The target is the DUF6416 domain-containing protein from Serinicoccus marinus.

Target sequence: MNSQNVTVLVPSDRIAAFYAAFARWLEDGSEMAQEASSVSTSVWTDGDETLAAEVWSKFTVAARKVFDVMIDNPGKHYGSERLAELAGLETMYMLAGMVSWPKKHCERAGKEPLFRTHSLSTGGSNYWMEETTARVFREARDMA

Starting nanobody, numbered sequentially along the chain: EVQLVESGGGLVQAGGSLRLSCVASGIILSIGENAWYRQPPGNERDWVATIYDDDTDYADSVKGRFTVSRDNAKNTLYLQMNSLEPEDTATYYCWDGEKDIWGQGTLVTVSS

Folding the sequences together gives this model.
Amino acid sequence: MNSQNVTVLVPSDRIAAFYAAFARWLEDGSEMAQEASSVSTSVWTDGDETLAAEVWSKFTVAARKVFDVMIDNPGKHYGSERLAELAGLETMYMLAGMVSWPKKHCERAGKEPLFRTHSLSTGGSNYWMEETTARVFREARDMA
Amino acid sequence: EVQLVESGGGLVQAGGSLRLSCVASGIILSIGENAWYRQPPGNERDWVATIYDDDTDYADSVKGRFTVSRDNAKNTLYLQMNSLEPEDTATYYCWDGEKDIWGQGTLVTVSS
């Protein structure tokens, strides 16, 4: 039997969640450590403007053009073709590439993505930014 | 003065492999986001793969078959393409996100 002692620090308000994940891991195999490490993100809220500015600074010019459309029109839903057109992208098929790393930058900062998306049954996606997120990133953009 | 130059394209049979290279001058690739895009004949340019800070992401259609990598000493971006299919036929473009610049492309033709 191959065993190792592992010691981890678990936030007090997360202990019950940790034990639930660990029990599932014991039943289903070795997935617990990966799941536990990936759970901790929060939504963008007022007060996050400095963190948002740091994240915004890592975006490419092309990504910022996409997000400018949504920041300037909070809550509005865009289909992939319309969003790409407004952002000046050659095709809607470029969107996934342009927003891939912005999502990862948010995650690395402990935050949910700055935009929402919903896949359409006809292909493509709807994209939008919640009003609070748009307000936070508008302030962050102005700091830059 | 800032250039991205792709090479390594050509004709290959289905199931084959090919490695594309993109040599950068006038910029340093290792500090930015770099990607491969492709444009099939008569179709629109589509995302293939992105690399940033040694982490990678891929379009679903190439995941498991293509690998993007970067050689910082040579200032070169690579795309290793395995298990090629006729649908992979396209002009492949290198992109640098810091400067938002494109190479001129290299044609890959996959025959059945």

Every structure and binding outcome here is a computed prediction, and none comes from an experiment.

## Step 1

Does the nanobody with serine in place of Asp53 and alanine in place of Gly97 show enhanced affinity over the starting design? No, predicted affinity is greatly diminished.

In the starting binder, Asp53 in CDR2 forms a salt bridge with the target's Arg108, while Gly97 in CDR3 grazes the target's Thr60 and Val61. The variant cannot be placed reliably. Lost charge or added bulk could be responsible, and the starting design remains the running best.

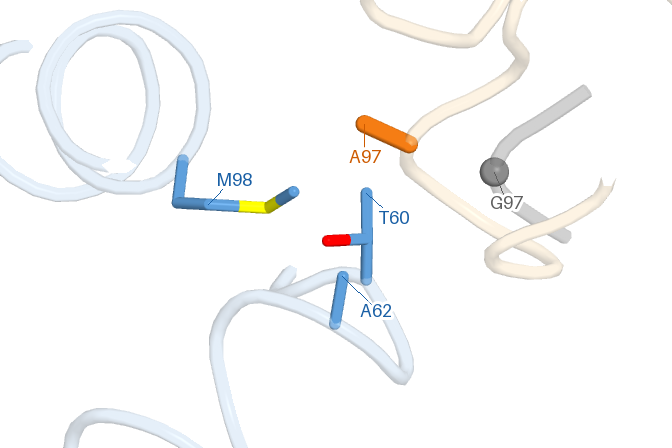
Alanine in place of binder Gly97 near target Thr60, Ala62 and Met98, with the old side chain gray, the new one orange and target residues blue. Only one of the repeated predictions is pictured each time, with dashes for its possible hydrogen bonds; some don't hold up in repeat predictions, and the text doesn't count them.

## Step 2

Would leucine in place of Asp57, with asparagine in place of Asp100, hurt how this binder sticks to the target? No, the pair is predicted to help.

Asp57 in CDR2 hydrogen-bonds to the target's Ser100 and rests against its Lys104. Leucine instead lies against target Ser100 and Trp101, whose broad ring plausibly suits a hydrophobic neighbor. In CDR3, Asn100 brushes target Ala62, where aspartate had no lasting contact. The gain comes despite binder Asp53 losing its salt bridge, and neither mutation can claim it alone. Both carry forward.

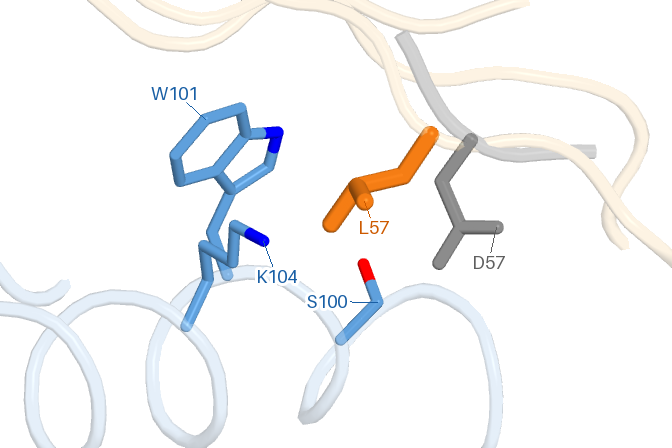
Leucine in place of binder Asp57, beside target Ser100, Trp101 and Lys104.

## Step 3

Does binding rise with isoleucine in place of Asn100? No, predicted binding falls steeply from the running best.

The binder's Asn100 only skims the target's Ala62, yet with isoleucine no dependable binding arrangement emerges. So light a contact does not explain the drop, although a branched, nonpolar side chain may suit this part of CDR3 poorly.

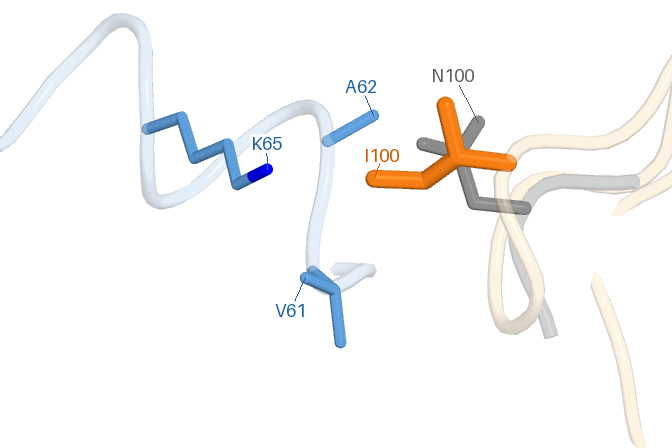
Isoleucine in place of binder Asn100, near target Val61, Ala62 and Lys65.

## Step 4

How does asparagine in place of Asp55, with leucine in place of Gly97, rate: helps, hurts or neutral? It is predicted to hurt badly.

Asp55 in CDR2 lies against the target's Trp101 and pairs with its Arg108, a salt bridge that neutral asparagine cannot make. Leucine adds bulk where the binder's glycine just reaches target Thr60 and Val61. The variant's position on the target is uncertain, and either mutation could be the cause.

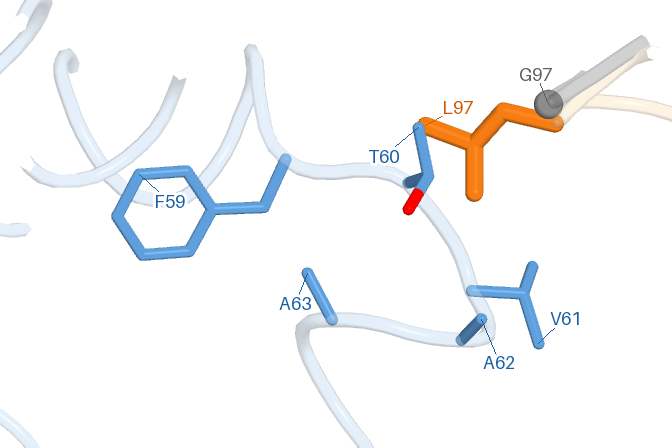
Leucine in place of binder Gly97, laid onto the earlier design's pose beside target Phe59, Thr60, Val61, Ala62 and Ala63.

## Step 5

Does the variant with lysine in place of Asn100 show enhanced affinity over the running best? No, its computed affinity is much diminished.

The light touch on the target's Ala62 again gives way to an unreliable complex. Since both lysine and isoleucine fare poorly while aspartate and asparagine are accommodated, this binder position seems to prefer a short, polar side chain.

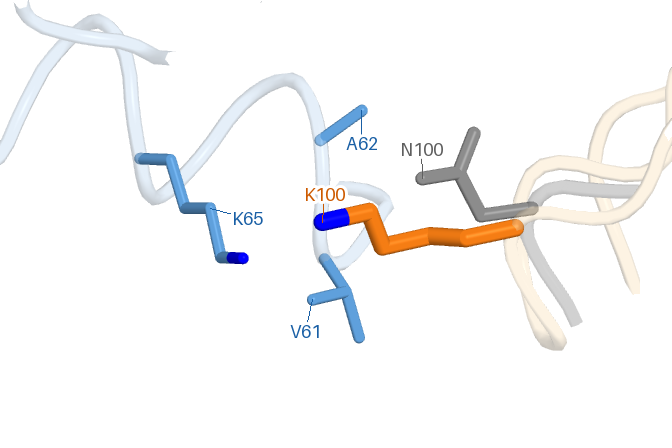
Lysine in place of binder Asn100, near target Val61, Ala62 and Lys65.

## Step 6

Would tryptophan in place of Leu57, with phenylalanine in place of Gly97, hurt binding? Yes, it is predicted to hurt a great deal.

Both mutations put large rings close to the target, one where leucine meets target Ser100 and Trp101, the other where glycine skims target Thr60 and Val61. No trustworthy arrangement results. Crowding at either site is plausible.

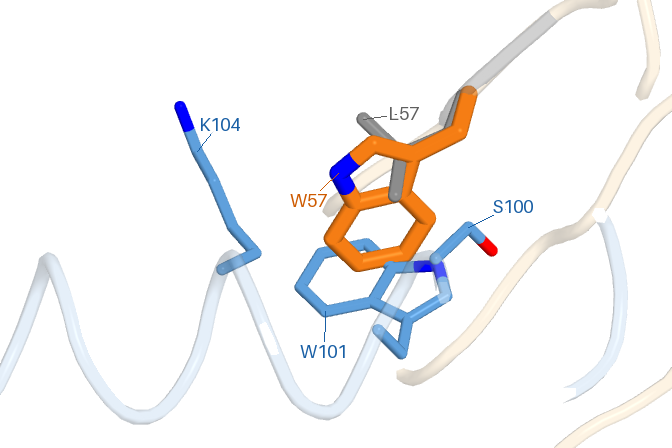
Tryptophan in place of binder Leu57, laid onto the earlier design's pose beside target Ser100, Trp101 and Lys104.

## Step 7

Does binding rise with aspartate in place of both Glu33 and Leu57? No, it is predicted to fall sharply.

Glu33 in CDR1 sits against the target's Thr60 and Trp101, and aspartate offers the same charge with less reach. The second mutation removes leucine's nonpolar surface beside that same tryptophan. The variant finds no convincing fit. Because the starting binder accommodates Asp57, suspicion falls on the shorter residue 33, but it is not tested alone.

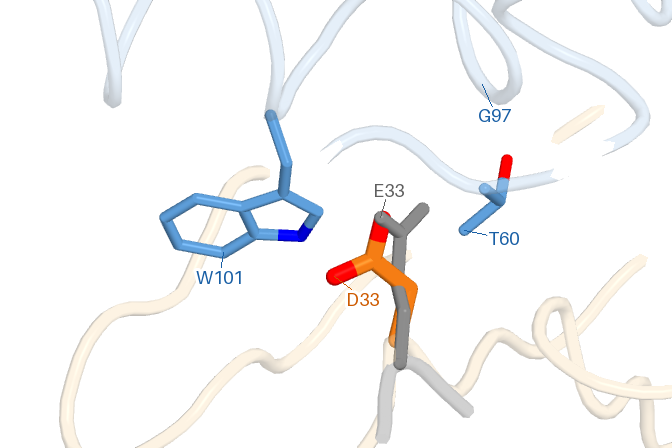
Aspartate in place of binder Glu33, near target Thr60, Gly97 and Trp101.

## Step 8

Is threonine in place of Ile28, with glutamate in place of Ile31, helpful, harmful or neutral? Helpful, according to the prediction.

Neither CDR1 position keeps a contact with the target before or after, so contacts do not explain the gain. Two hydrophobic side chains become polar, which might favor a suitable loop shape. Both mutations join the running best.

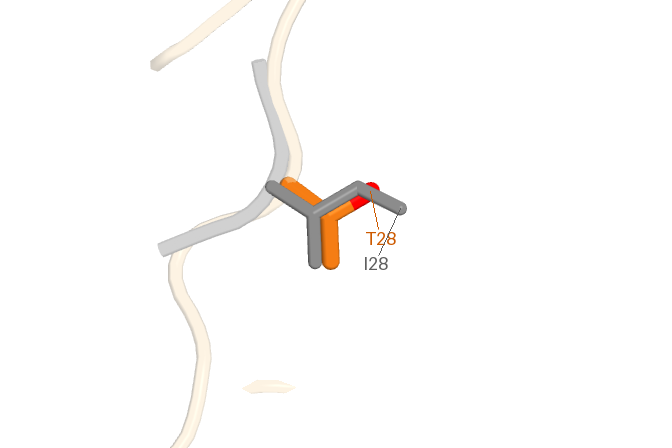
Threonine in place of binder Ile28, with no target residue close enough to draw.

## Step 9

Does the variant with valine in place of Thr56 show enhanced affinity over the running best? Yes, predicted affinity is enhanced.

Valine keeps threonine's branched shape but exchanges a hydroxyl for a methyl. Both only brush the target's Trp101. Nearby in CDR2, however, binder Thr50 gains a backbone hydrogen bond with that tryptophan, suggesting that the loop settles more favorably. Val56 carries forward.

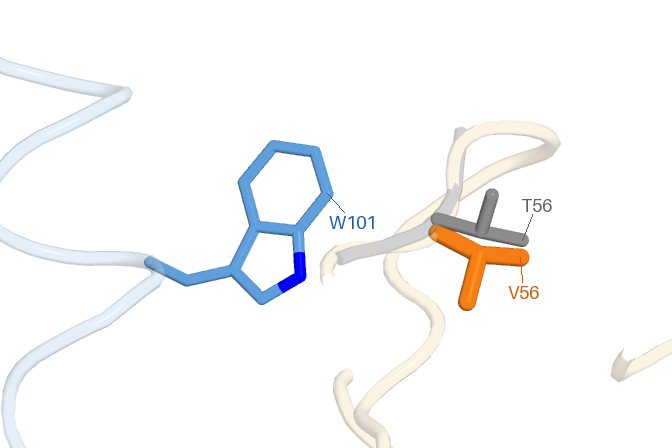
Valine in place of binder Thr56 near target Trp101, with the old binder laid onto the new pose.

## Step 10

Would lysine in place of Glu33 hurt how the binder sticks? Yes, it is predicted to hurt.

Lysine keeps glutamate's contacts with target Thr60 and Trp101. It also leans on target His105 and hydrogen-bonds to that histidine and to the backbone of target Lys58. These extra contacts do not account for a loss. A positive charge may be unwelcome on a target surface that already carries Lys58, Lys104 and Arg108.

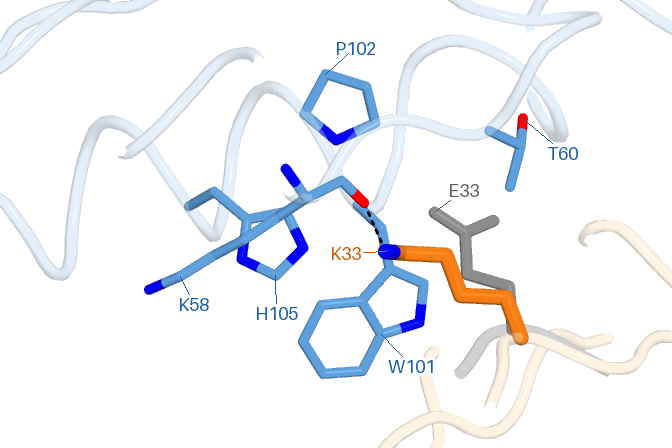
Lysine in place of binder Glu33, among target Lys58, Thr60, Trp101, Pro102 and His105.

## Step 11

Does binding rise with tyrosine in place of Gly97? No, modelled binding falls a long way.

Where glycine grazes target Thr60 and Val61, tyrosine presses against target Thr60, Gly97 and Met98 and hydrogen-bonds to the backbone of the target's Gly97. Elsewhere, binder Trp95 gains contact with target Met94 but leaves Thr60. The binder's Arg45 loses its backbone hydrogen bond with target Thr91, and its Asp46 parts from target Tyr93.

The ring appears to push the binder out of its seat. Every replacement for this glycine has fared poorly, consistent with tight space or a need for backbone flexibility.

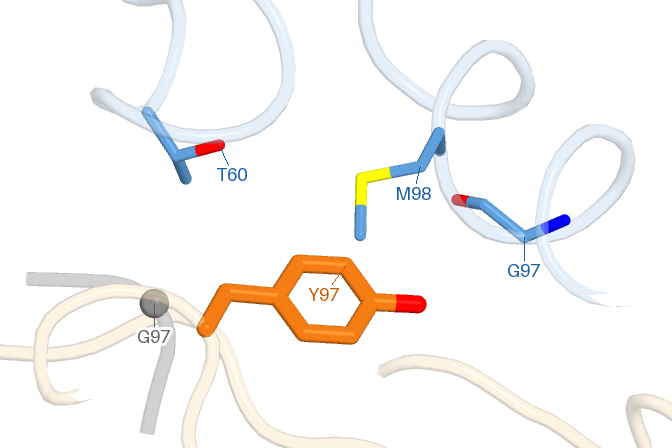
Tyrosine in place of binder Gly97, beside target Thr60, Gly97 and Met98.

## Step 12

How does phenylalanine in place of Tyr52 rate: helps, hurts or neutral? It is neutral in the prediction.

Both side chains at this CDR2 position rest on the target's Trp101 and His105. The ring therefore seems to do the work, with little owed to the hydroxyl. The running best keeps tyrosine.

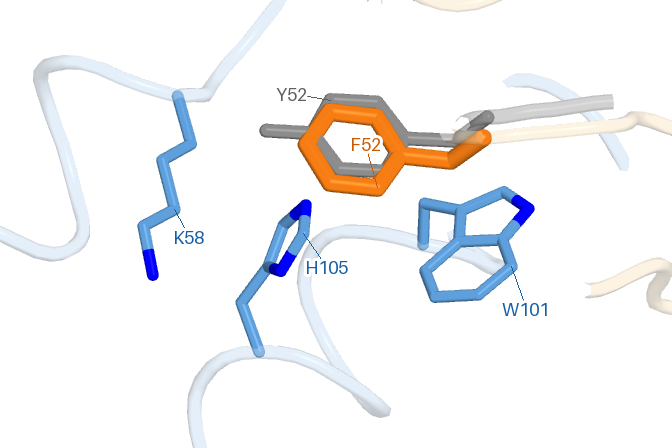
Phenylalanine in place of binder Tyr52, near target Lys58, Trp101 and His105.

## Step 13

Does asparagine in place of Tyr52, with phenylalanine in place of Val56, enhance affinity over the running best? No, expected affinity is greatly diminished.

Asn52 still meets the target's Trp101 but no longer reaches its His105, and Phe56 touches the tryptophan as faintly as valine does. Binder Trp47 loses contact with target Ser100, and binder Thr50 loses its backbone hydrogen bond. The ring added at 56 apparently cannot replace the one removed at 52, and may itself be disruptive.

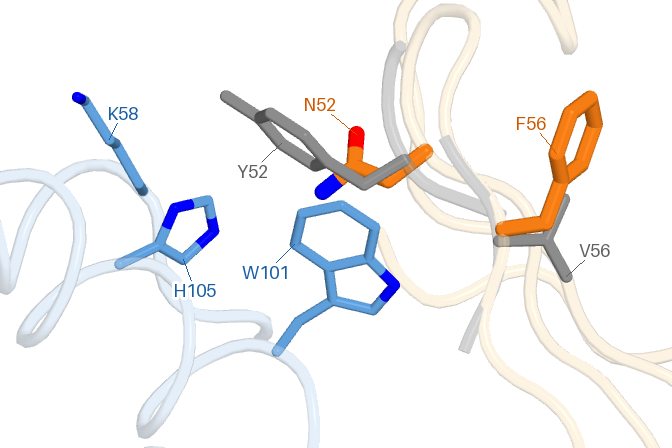
Asparagine in place of binder Tyr52 and phenylalanine in place of binder Val56, shown with target Lys58, Trp101 and His105.

## Step 14

Would proline in place of Thr50, with histidine in place of Tyr52, hurt binding? Yes, the predicted harm is large.

Both positions keep their contacts around the target's Trp101, and binder Leu57 gains one with target Lys104. The framework loses ground, however: Arg45 gives up its salt bridge with target Glu90 and its backbone hydrogen bond with target Thr91, while Trp47 leaves target Ser100. A rigid proline or a smaller, more polar ring may shift how the whole binder sits.

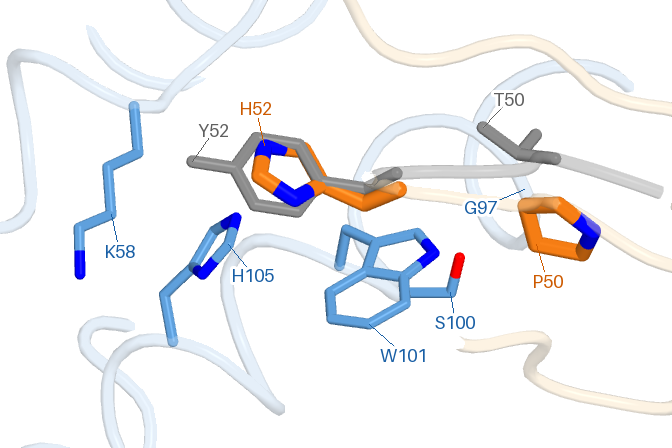
Histidine in place of binder Tyr52 and proline in place of binder Thr50, shown with target Lys58, Gly97, Ser100, Trp101 and His105.

## Step 15

Does binding rise with tyrosine in place of Leu57? No, it is predicted to fall steeply.

Leucine fits against the target's Ser100 and Trp101, whereas the tyrosine variant cannot be positioned with any assurance. This single mutation, consistent with the tryptophan in step 6, suggests that the site lacks room for a large ring.

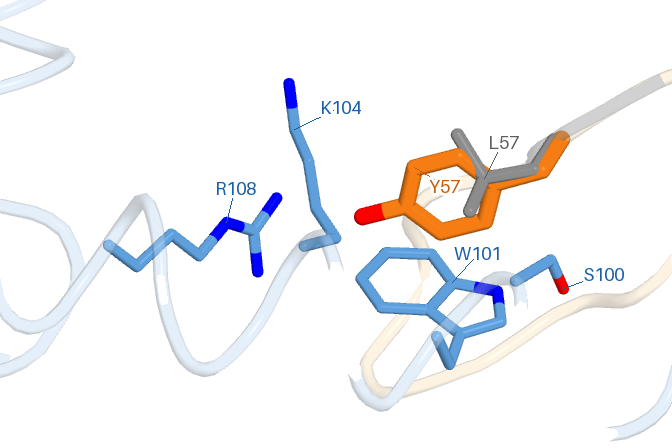
Tyrosine in place of binder Leu57, laid onto the earlier design's pose beside target Ser100, Trp101, Lys104 and Arg108.

## Step 16

Is valine in place of Thr50, with methionine in place of Trp95, helpful, harmful or neutral? It is computed to be very harmful.

Val50 preserves threonine's contacts with the target's Trp101 and adds one with target Gly97. In CDR3, Trp95 covers target Thr60 and Met98, but methionine leaves both and only grazes target Met94. Losing the broad ring is the likelier cause, though the pair prevents a firm assignment.

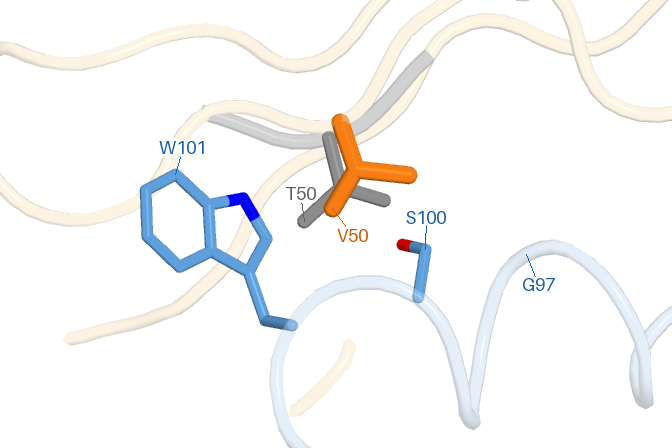
Valine in place of binder Thr50, near target Gly97, Ser100 and Trp101.

## Step 17

Does the variant with asparagine in place of Tyr52 and tyrosine in place of Trp95 show enhanced affinity over the running best? No, predicted affinity is far lower.

Asn52 keeps contact with target Trp101 but trades packing against target His105 for a hydrogen bond to it. Tyr95 retains target Met98 and loses Thr60. Both side chains shrink, and the new bond seemingly cannot repay the lost surface.

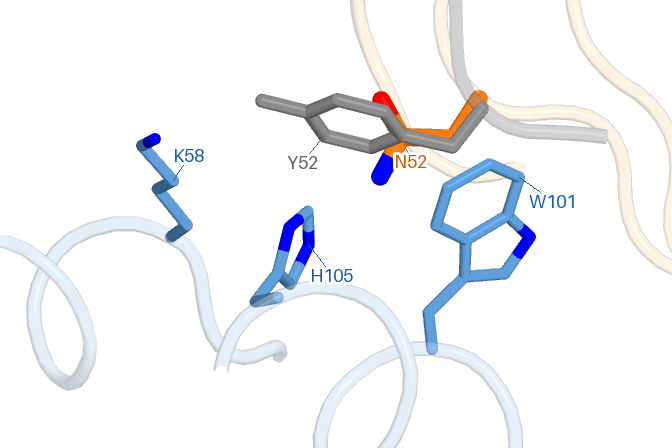
Asparagine in place of binder Tyr52, near target Lys58, Trp101 and His105.

## What the target wants

The best design overall comes from step 9. It carries Thr28, Glu31, Val56, Leu57 and Asn100, and is predicted to bind far better than the start, with a confidently modelled interface.

Final sequence: EVQLVESGGGLVQAGGSLRLSCVASGITLSEGENAWYRQPPGNERDWVATIYDDDVLYADSVKGRFTVSRDNAKNTLYLQMNSLEPEDTATYYCWDGEKNIWGQGTLVTVSS

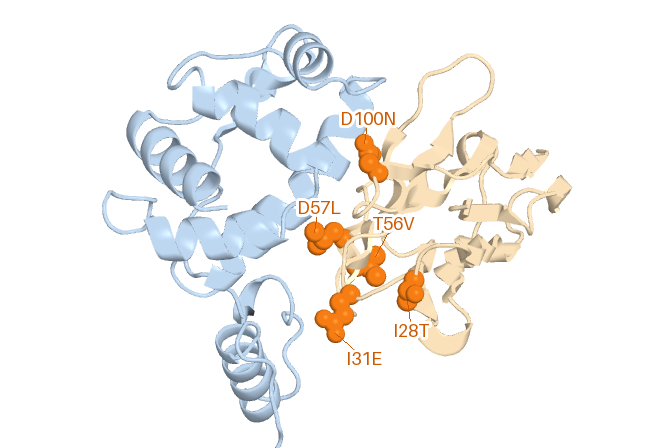
The final complex, with the target pale blue, the binder pale orange and side chains that differ from the start as orange spheres.

The predictions favor surrounding the target's Trp101 with the binder's Glu33, Thr50, Asp55, a tyrosine or phenylalanine at 52, and a medium-sized nonpolar residue such as leucine at 57. Asp55 also supplies the negative charge for target Arg108, and valine is preferred to threonine at binder position 56.

The other half of the modelled interface relies on the binder's aromatic residues: Trp95 on target Thr60 and Met98, Tyr37 on Met94 and Met98, Trp102 on Met94, and Trp47 on Ala96, Gly97 and Ser100. Binder residues 44 to 46 hold the target's Glu90, Thr91 and Tyr93. Of these, only Trp95 is varied, so the others' importance is inferred from contacts.

On the binder, the predictions also favor glycine at 97, a short polar residue at 100 and, as a pair, polar residues at 28 and 31. They disfavor lysine at 33 or 100, isoleucine at 100, large rings at 57 or 97 and, judging from paired mutations, small polar residues at 52 or smaller side chains at 95. Extra contacts at one position can still accompany weaker predicted binding overall.